Fitting a helical minibinder to a DUF7704 domain-containing protein

How does one small binder satisfy a surface that is both oily and charged? This site on a DUF7704 domain-containing protein from Sordariomycetes combines helices rich in aliphatic and aromatic side chains with several arginines. Covering nonpolar groups is generally favorable, but taking water away from a charge is costly unless a polar partner replaces it.

Target sequence: MAPAHLTFRLPLAYRLFFLFLEPISALVGAFYTHFRQQRYLELLDTATAPAQVPRGTAVAMSQLANMYFFFAINEALVLRSTRDLRVWRSVLLVLLIADFGHLYSMKELGPAIYYNVTGWNAGDIGNVPWVYAGATLRMCFLAGVGL

Starting binder, 67 residues: NEEEEEKEEEKFETEDEIEEAVAIMGAPILYLIMGGGNPEGRAAATEIFKEAAKRFTELMKKLAALN

Co-folded model of the target and the binder:
């Protein structure tokens, strides 16, 4: 029985972003939230960043880092393990829901965080326009664009 | 038809090479962002990134020409 090669491949943009770019970026997030906690808080909100990360905050941030790590390996491995679009749609829908939850959490920084492109620092770029790109690609996939 | 199949196979191979170039760029980026320890390591990571980025650009041009 010949393999079904050459019948269909997902568009390159989806493969590059979901299998490589996004998992790599999530590992960067995991690194900062666990190993560079003070720096992460400074990038998130310079005005309120503490001189020393309180113990409870450090634990919560390490738990966040664990979720970033989980996100990276789960996305990269599960999507690589299958060509079943039902699985892909399920994973990407879960992540799209997570994108909205992440963006909602940012509201505490004030509404300008969502559109003040000239004021975004490196942390803001990872938390805001990067998430916009991911959510957009997930919505395109779920709507069947290029499929 | 053999010519269309060969062109399509070349597109797939080119896309696989693009994925590999992106994967190769990931390691030096992570090393540099995490504060890679010594100047020799940072220089090596920078060279790896530059070579992979050059390869990526060449492959994207090749892919565009195949479409």
């Amino acid at each position: 029985m010949a393999p079904a090669h050459l019948t269909f491949r997902l568009p390159l943009a989806y493969r590059l972003f979901f299998l490589f770019l996004e998992p790599i970026s999530a590992l960067v997030g995991a690194f900062y939230t666990h190993f560079r906690q003070q720096r992460y808080l400074e990038l998130l909100d310079t005005a309120t960043a503490p001189a020393q990360v309180p113990r409870g905050t450090a634990v919560a941030m390490s738990q966040l880092a664990n979720m970033y790590f989980f996100f990276a390996i789960n996305e990269a491995l599960v999507l690589r393990s299958t060509r079943d679009l039902r699985v892909w749609r399920s994973v990407l829908l879960v992540l799209l829901i997570a994108d909205f939850g992440h963006l909602y959490s940012m509201k505490e920084l004030g509404p300008a965080i969502y559109y003040n492109v000239t004021g975004w620092n490196a942390g803001d770029i990872g938390n805001v326009p990067w998430v916009y790109a991911g959510a957009t690609l997930r919505m395109c996939f779920l709507a069947g664009v290029g499929l | 038809n053999e010519e269309e199949e060969e062109k399509e196979e070349e597109k797939f191979e080119t896309e696989d090479e693009i994925e590999e170039a992106v994967a190769i760029m990931g390691a030096p980026i992570l090393y540099l962002i995490m504060g890679g320890g010594n100047p020799e390591g940072r220089a090596a990571a920078t060279e790896i990134f530059k070579e992979a980025a050059k390869r990526f650009t060449e492959l994207m041009k090749k892919l565009a020409a195949l479409n």

All structures and outcomes here are computed predictions about the interface, and none has been checked by experiment. The binder meets the target through its first helix. Each candidate is made from the running best, initially the starting design, and compared with it. Residues belong to the binder unless marked as the target's.

1. Q: Do F12→E, M34→F, N38→S and A43→E together damage predicted binding? A: They do; it suffers. In the starting design, F12 lies against target L6 and R9 and makes a backbone hydrogen bond to that arginine, while M34 meets target F31. N38, in a loop, and A43, in the second helix, have no lasting target partner. The candidate cannot be placed reliably on the target, and no single mutation can be blamed.

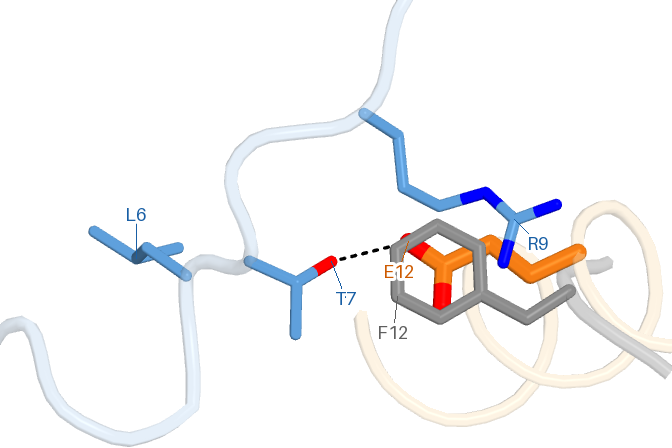
F12→E near target L6, T7 and R9, with the old side chain gray, the new one orange and target residues blue. Only one of the repeated predictions is pictured each time, with dashes for its possible hydrogen bonds; a bond that most other predictions lack is treated as absent in the text.

2. Q: In your opinion, do E19→I and A23→L push predicted affinity up or down? A: Far down. Midway along the first helix, E19 forms a salt bridge with target R15 and touches target L16 and F20, and A23 also rests on that phenylalanine. No dependable complex emerges for the candidate. Isoleucine cannot keep the charge pair, and leucine may crowd a space suited to alanine.

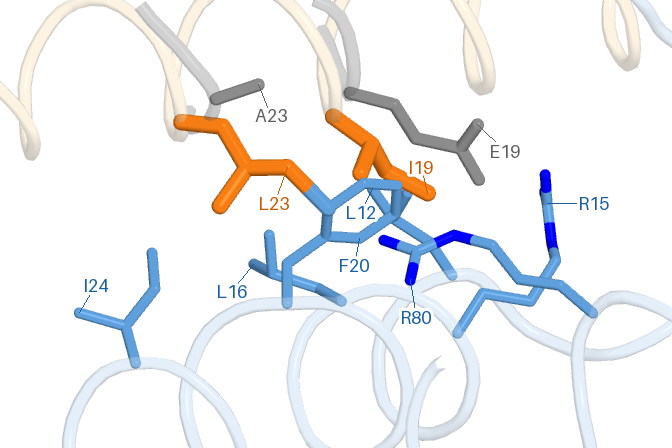
E19→I and A23→L beside target R15, L16, F20 and I24.

3. Q: Can you tell whether E9→A damages the interface? A: It likely doesn't; predicted binding stays about the same. E9, early in the first helix, leans on target L6, whereas alanine only grazes target A2 and P3. The glutamate's contact apparently contributes little. With nothing gained, the running best keeps E9.

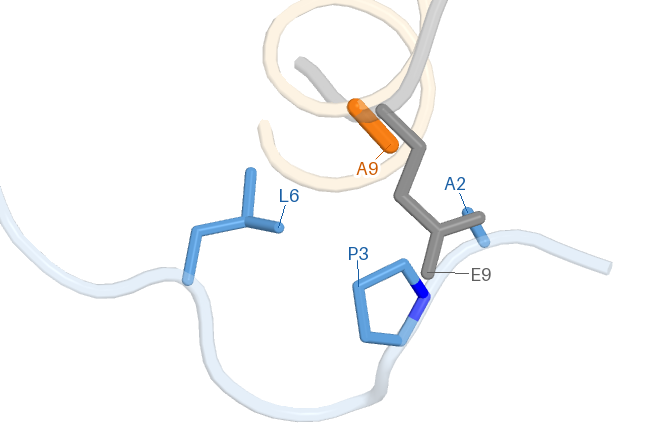
E9→A with target A2, P3 and L6.

4. Q: Does the candidate with F12→L, E15→Y, D16→N and E19→A hold the target more tightly? A: Seemingly not; its predicted grip loosens greatly. Beforehand, E15 pairs with target R9 and R15, D16 with target R9, and E19 with target R15. All three charges disappear along with the F12 ring, and the binder finds no convincing position. Stripping the arginines of their partners is a plausible cause, though the four effects cannot be separated.

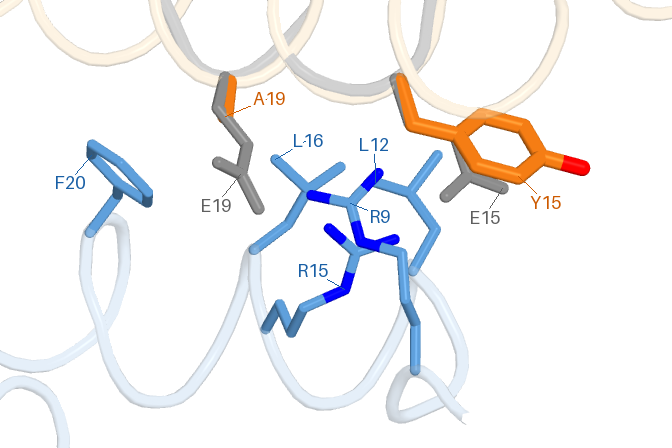
E15→Y and E19→A, overlaid on the earlier pose, with target R9, R15 and F20.

5. Q: True or false: I18→L would cost the binder some binding. A: True, predicted binding drops. I18 nestles against target L12 and L16, while the leucine version has no well-defined placement. The two side chains are equal in size and similarly hydrophobic, so the position of the branch probably matters for this fit.

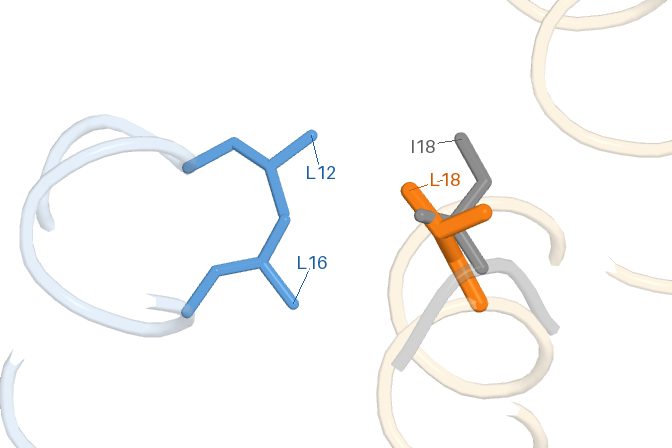
I18→L next to target L12 and L16.

6. Q: Does F12→E alone strengthen or weaken the modelled complex? A: It weakens it. The phenyl ring covers target L6 and R9, and with glutamate the binding arrangement becomes uncertain. An acid near an arginine looks attractive, but this one gives up nonpolar surface and adds charge close to the binder's own E15 and D16. Those costs may outweigh any attraction.

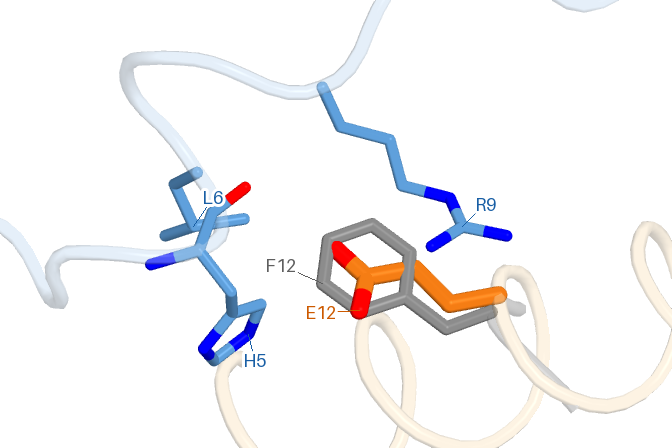
F12→E beside target H5, L6 and R9.

7. Q: Assess whether E15→Y damages binding. A: It does; predicted binding suffers badly. E15 bridges target R9 and R15 while resting on target L12, and the tyrosine candidate yields no trustworthy complex. Because this mutation stands alone, it shows that position 15 matters in its own right, probably because a bulky neutral ring cannot replace a carboxylate between two positive charges.

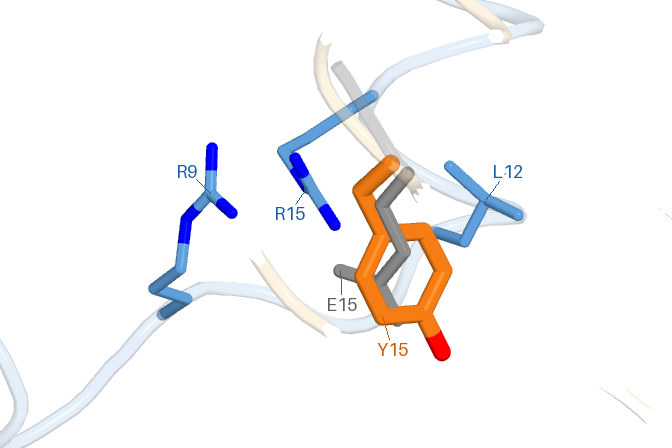
E15→Y, overlaid on the earlier pose, with target R9, L12 and R15.

8. Q: Which way would you expect E19→I, V22→L, A23→T and L30→I to push affinity? A: Sharply down, by prediction. E19, V22 and A23 gather around target F20, and L30 touches target I24 farther along. How the candidate would sit is unresolved. It gives up an acidic partner for target R15 and adds β-branched side chains, which tend to suit helices less well; either could contribute.

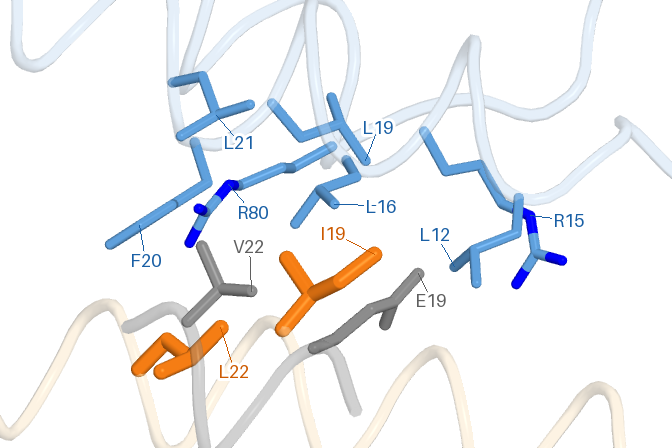
E19→I and V22→L among target R15, L16, F20 and L21.

9. Q: Would you say that F12→N and A44→L damage the interface? A: No, they are predicted to benefit binding. N12 gives up the contact with target L6, but keeps both the packing and the backbone hydrogen bond with target R9 and adds another hydrogen bond to it. A neutral amide may thus suit the arginine without adding to the binder's cluster of acids. Position 44, in the second helix, has no persistent target contact before or after, though leucine could help the fold. Both mutations enter the running best, with the credit undivided.

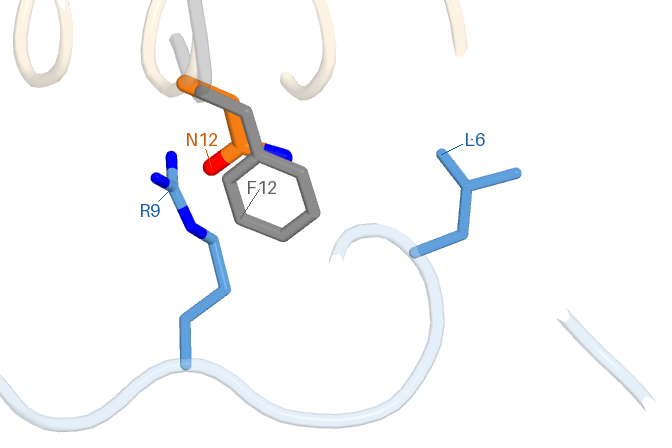
F12→N with target L6 and R9.

10. Q: Does the candidate with N12→H and L30→P grip the target more firmly? A: Seemingly not; its modelled hold is far looser. Histidine replaces the amide that bonds to target R9, and no reliable bound structure results. Proline is a strong suspect, since it lacks the backbone NH needed within a helix, but its effect is not isolated.

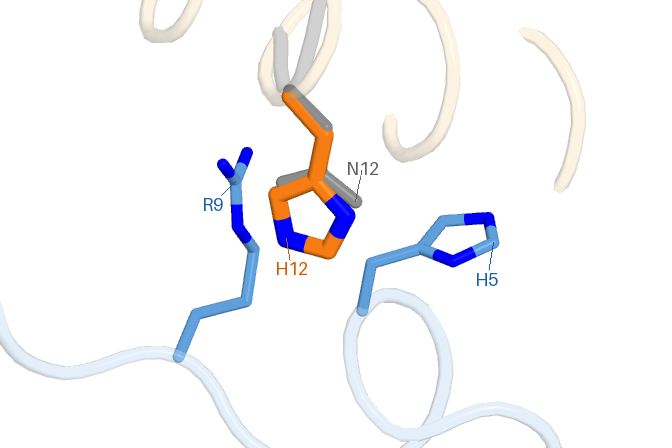
N12→H, overlaid on the earlier pose, with target H5 and R9.

11. Q: True or false: N12→D, I18→D, E19→L and V22→L would cost some binding. A: True, and the predicted loss is large. In the running best, N12 bonds to target R9, I18 and V22 cover target L12, L16 and F20, and E19 pairs with target R15. The candidate's placement is unclear, but its chemistry looks mismatched twice over, with a charge facing leucines and a hydrocarbon facing an arginine.

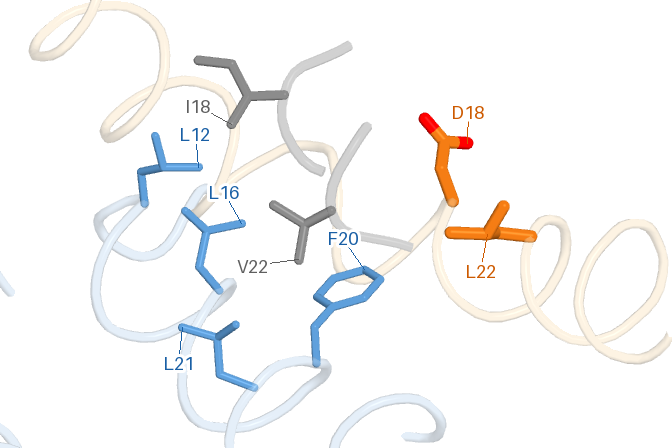
V22→L and I18→D, overlaid on the earlier pose, with target L12, L16 and F20.

12. Q: Do E8→L, N12→Y, I33→V and M34→I strengthen or weaken the complex? A: They are predicted to strengthen it. L8 reaches target L6, where E8 had no regular partner. Y12 lies against target L6 and R9, keeps the backbone hydrogen bond to the arginine, and trades the amide's extra bond for one to the backbone of target T7. At the helix's other end, V33 retains target V28 and Y32, while I34 retains target F31 and adds a backbone hydrogen bond to target R36. Elsewhere, E9 regains target L6 and L30 leaves target I24. Fuller coverage of the target's N-terminal loop may explain the gain, though no mutation is isolated. All four join the running best.

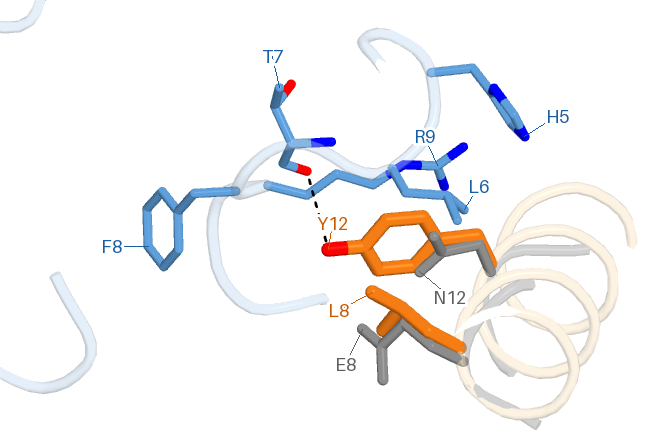
N12→Y and E8→L along target L6, T7 and R9.

13. Q: Assess whether L8→A and I34→K damage binding. A: They do; predicted binding falls steeply. A8 only brushes target L6, E5 loses its contact with that leucine, and Y12 loses its backbone hydrogen bond to target R9. K34 still meets target F31 and R36. New contacts from E9, V22 and V33, to target H5, L21 and F31 respectively, do not compensate. A looser hold on the loop seems likely to matter, although the lysine's charge may also carry a cost.

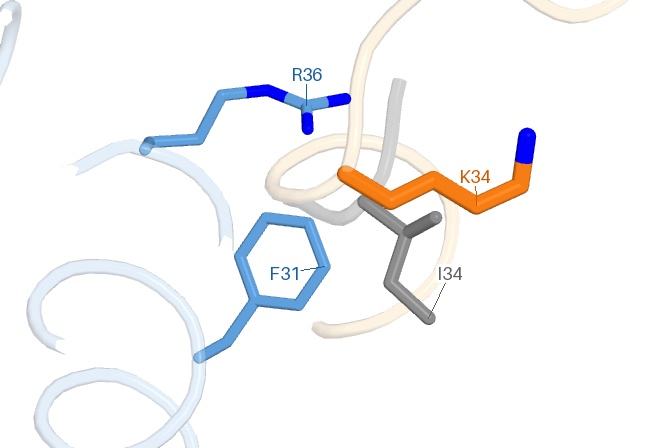
I34→K beside target F31 and R36.

14. Q: In your view, does V22→F move predicted affinity up or down? A: Down. Phenylalanine keeps valine's contacts with target L16 and F20 and adds target L21, while L30 returns to target I24. These contacts do not explain the decline. The ring may simply be too large to sit comfortably in the middle of the interface.

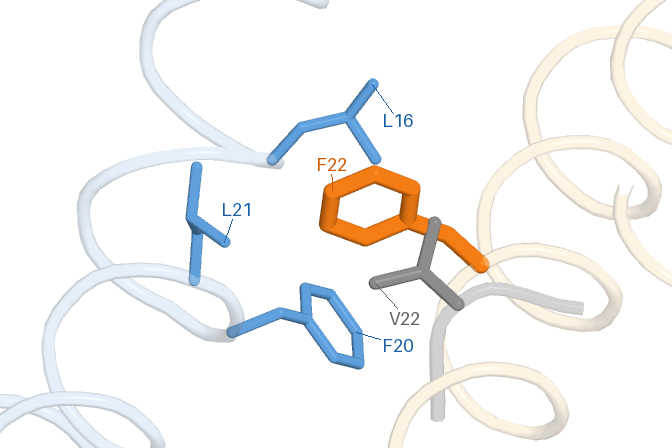
V22→F with target L16, F20 and L21.

15. Q: Can you say whether E5→Q, L8→Y, E15→H and I18→D damage the interface? A: Yes, binding is expected to suffer severely. The binder shifts to a different pose. Positions 5 and 8 leave target L6, H15 touches target R9 without either former salt bridge, and D18 meets target G146 instead of target L12 and L16. Losing charge pairing and nonpolar anchoring together probably undoes the original alignment.

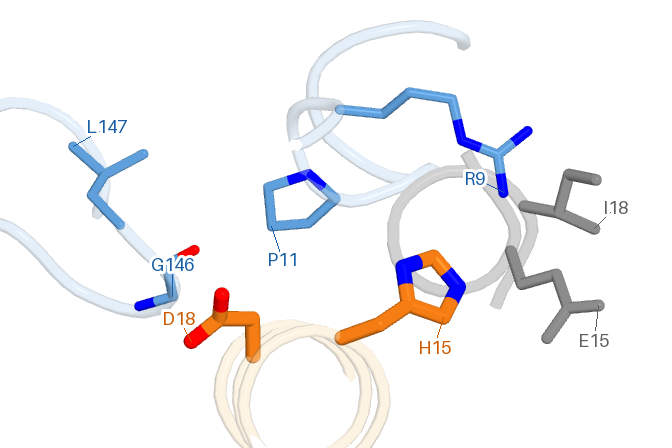
E15→H and I18→D, with the old binder overlaid on the new pose, near target R9 and G146.

16. Q: Does the candidate with L8→E, Y12→E, I34→F and N38→S hold on more tightly? A: Seemingly not; its predicted grip is much weaker, and it settles into no clear position. Two acids replace the side chains that cover target L6, which fits the earlier result for glutamate alone at position 12. The roles of the new ring at position 34 and the loop serine remain unknown.

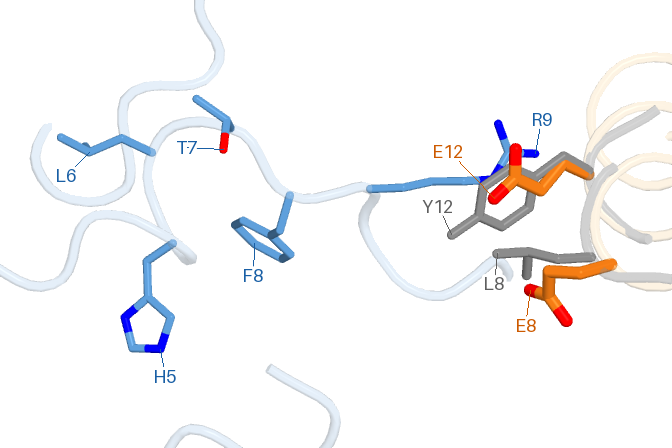
Y12→E and L8→E near target L6, T7 and R9.

17. Q: True or false: E5→D, Y12→H, E19→I and I34→E would sacrifice some binding. A: True, a great deal of it in the prediction. The mutations alter two partners of target L6, remove a salt bridge to target R15, and put an acid where isoleucine meets target F31. Each is a plausible liability, and without a credible complex they cannot be ranked.

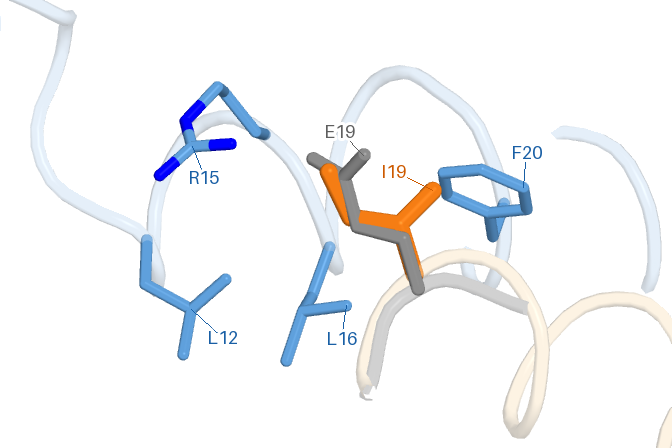
E19→I, overlaid on the earlier pose, with target R15, L16 and F20.

18. Q: Does I29→F strengthen or weaken the predicted complex? A: It strengthens it. I29, late in the first helix, has no consistent target contact, whereas the longer phenylalanine reaches target I24. L30 also moves onto target I24 from target L27, and V33 lets go of target Y32. The ring probably covers nonpolar surface that was underused. F29 is carried into the running best.

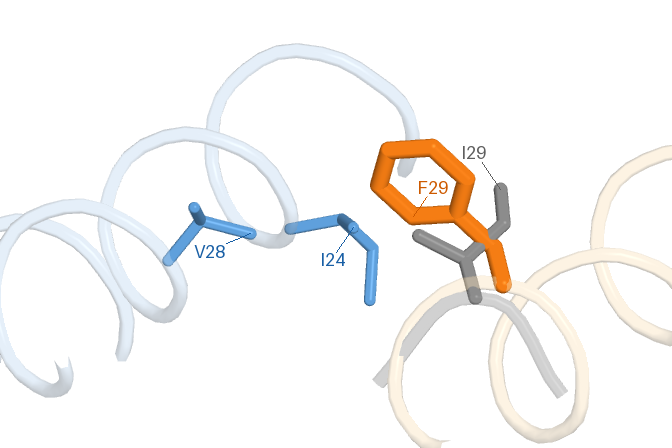
I29→F beside target I24 and V28.

19. Q: Assess whether L8→I, Y12→D, E19→W and A23→T damage binding. A: They do; computed binding is far poorer. L8 and Y12 hold the target's N-terminal loop, while E19 pairs with target R15 and joins A23 against target F20. The candidate has no dependable docking geometry. Loss of the tyrosine, loss of the salt bridge and crowding near target F20 could all contribute.

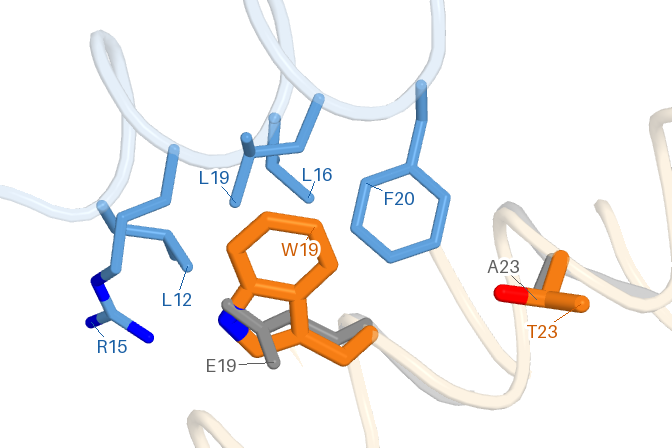
E19→W and A23→T, overlaid on the earlier pose, with target R15, L16 and F20.

The overall best is candidate 18, whose interface is modelled with confidence and whose predicted binding is far better than the starting design's. It differs from the start by E8→L, F12→Y, I29→F, I33→V, M34→I and A44→L.

Final sequence: NEEEEEKLEEKYETEDEIEEAVAIMGAPFLYLVIGGGNPEGRALATEIFKEAAKRFTELMKKLAALN

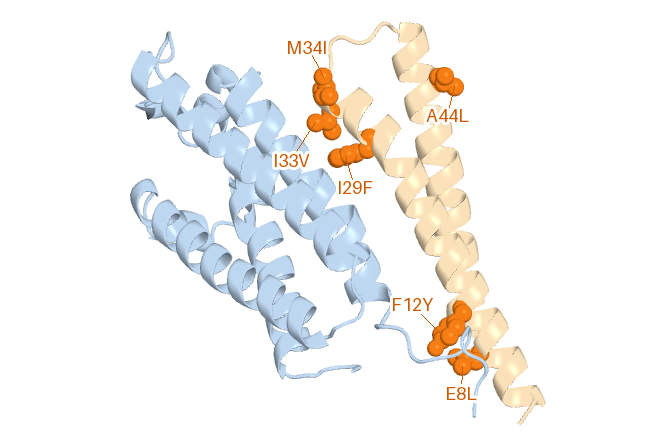
The whole final complex, with the target pale blue, the binder pale orange and side chains that differ from the start as orange spheres.

Against this target, the predictions favor an unbroken helix whose chemistry changes along its length. Near its beginning, E5, L8 and E9 gather around target L6, although position 9 tolerates alanine in the starting design. Y12 offers the same loop both a ring and hydrogen bonds, and neutral asparagine is also accepted there. Next come the acids, with D16 facing target R9, and E15 and E19 facing target R15. The evidence is firmest for E15, since the other two are changed only alongside further mutations.

The favored hydrophobic face has compact side chains in the middle: I18, V22 and A23 against target L12, L16 and F20. Farther along there is room for a ring, with F29 joining L30 on target I24, followed by V33 on target V28 and I34 on target F31. The predictions disfavor glutamate at 12, tyrosine at 15, leucine at 18 and phenylalanine at 22. Less directly, they argue against removing the other arginine partners, putting charges on the hydrophobic face, or placing proline in the helix.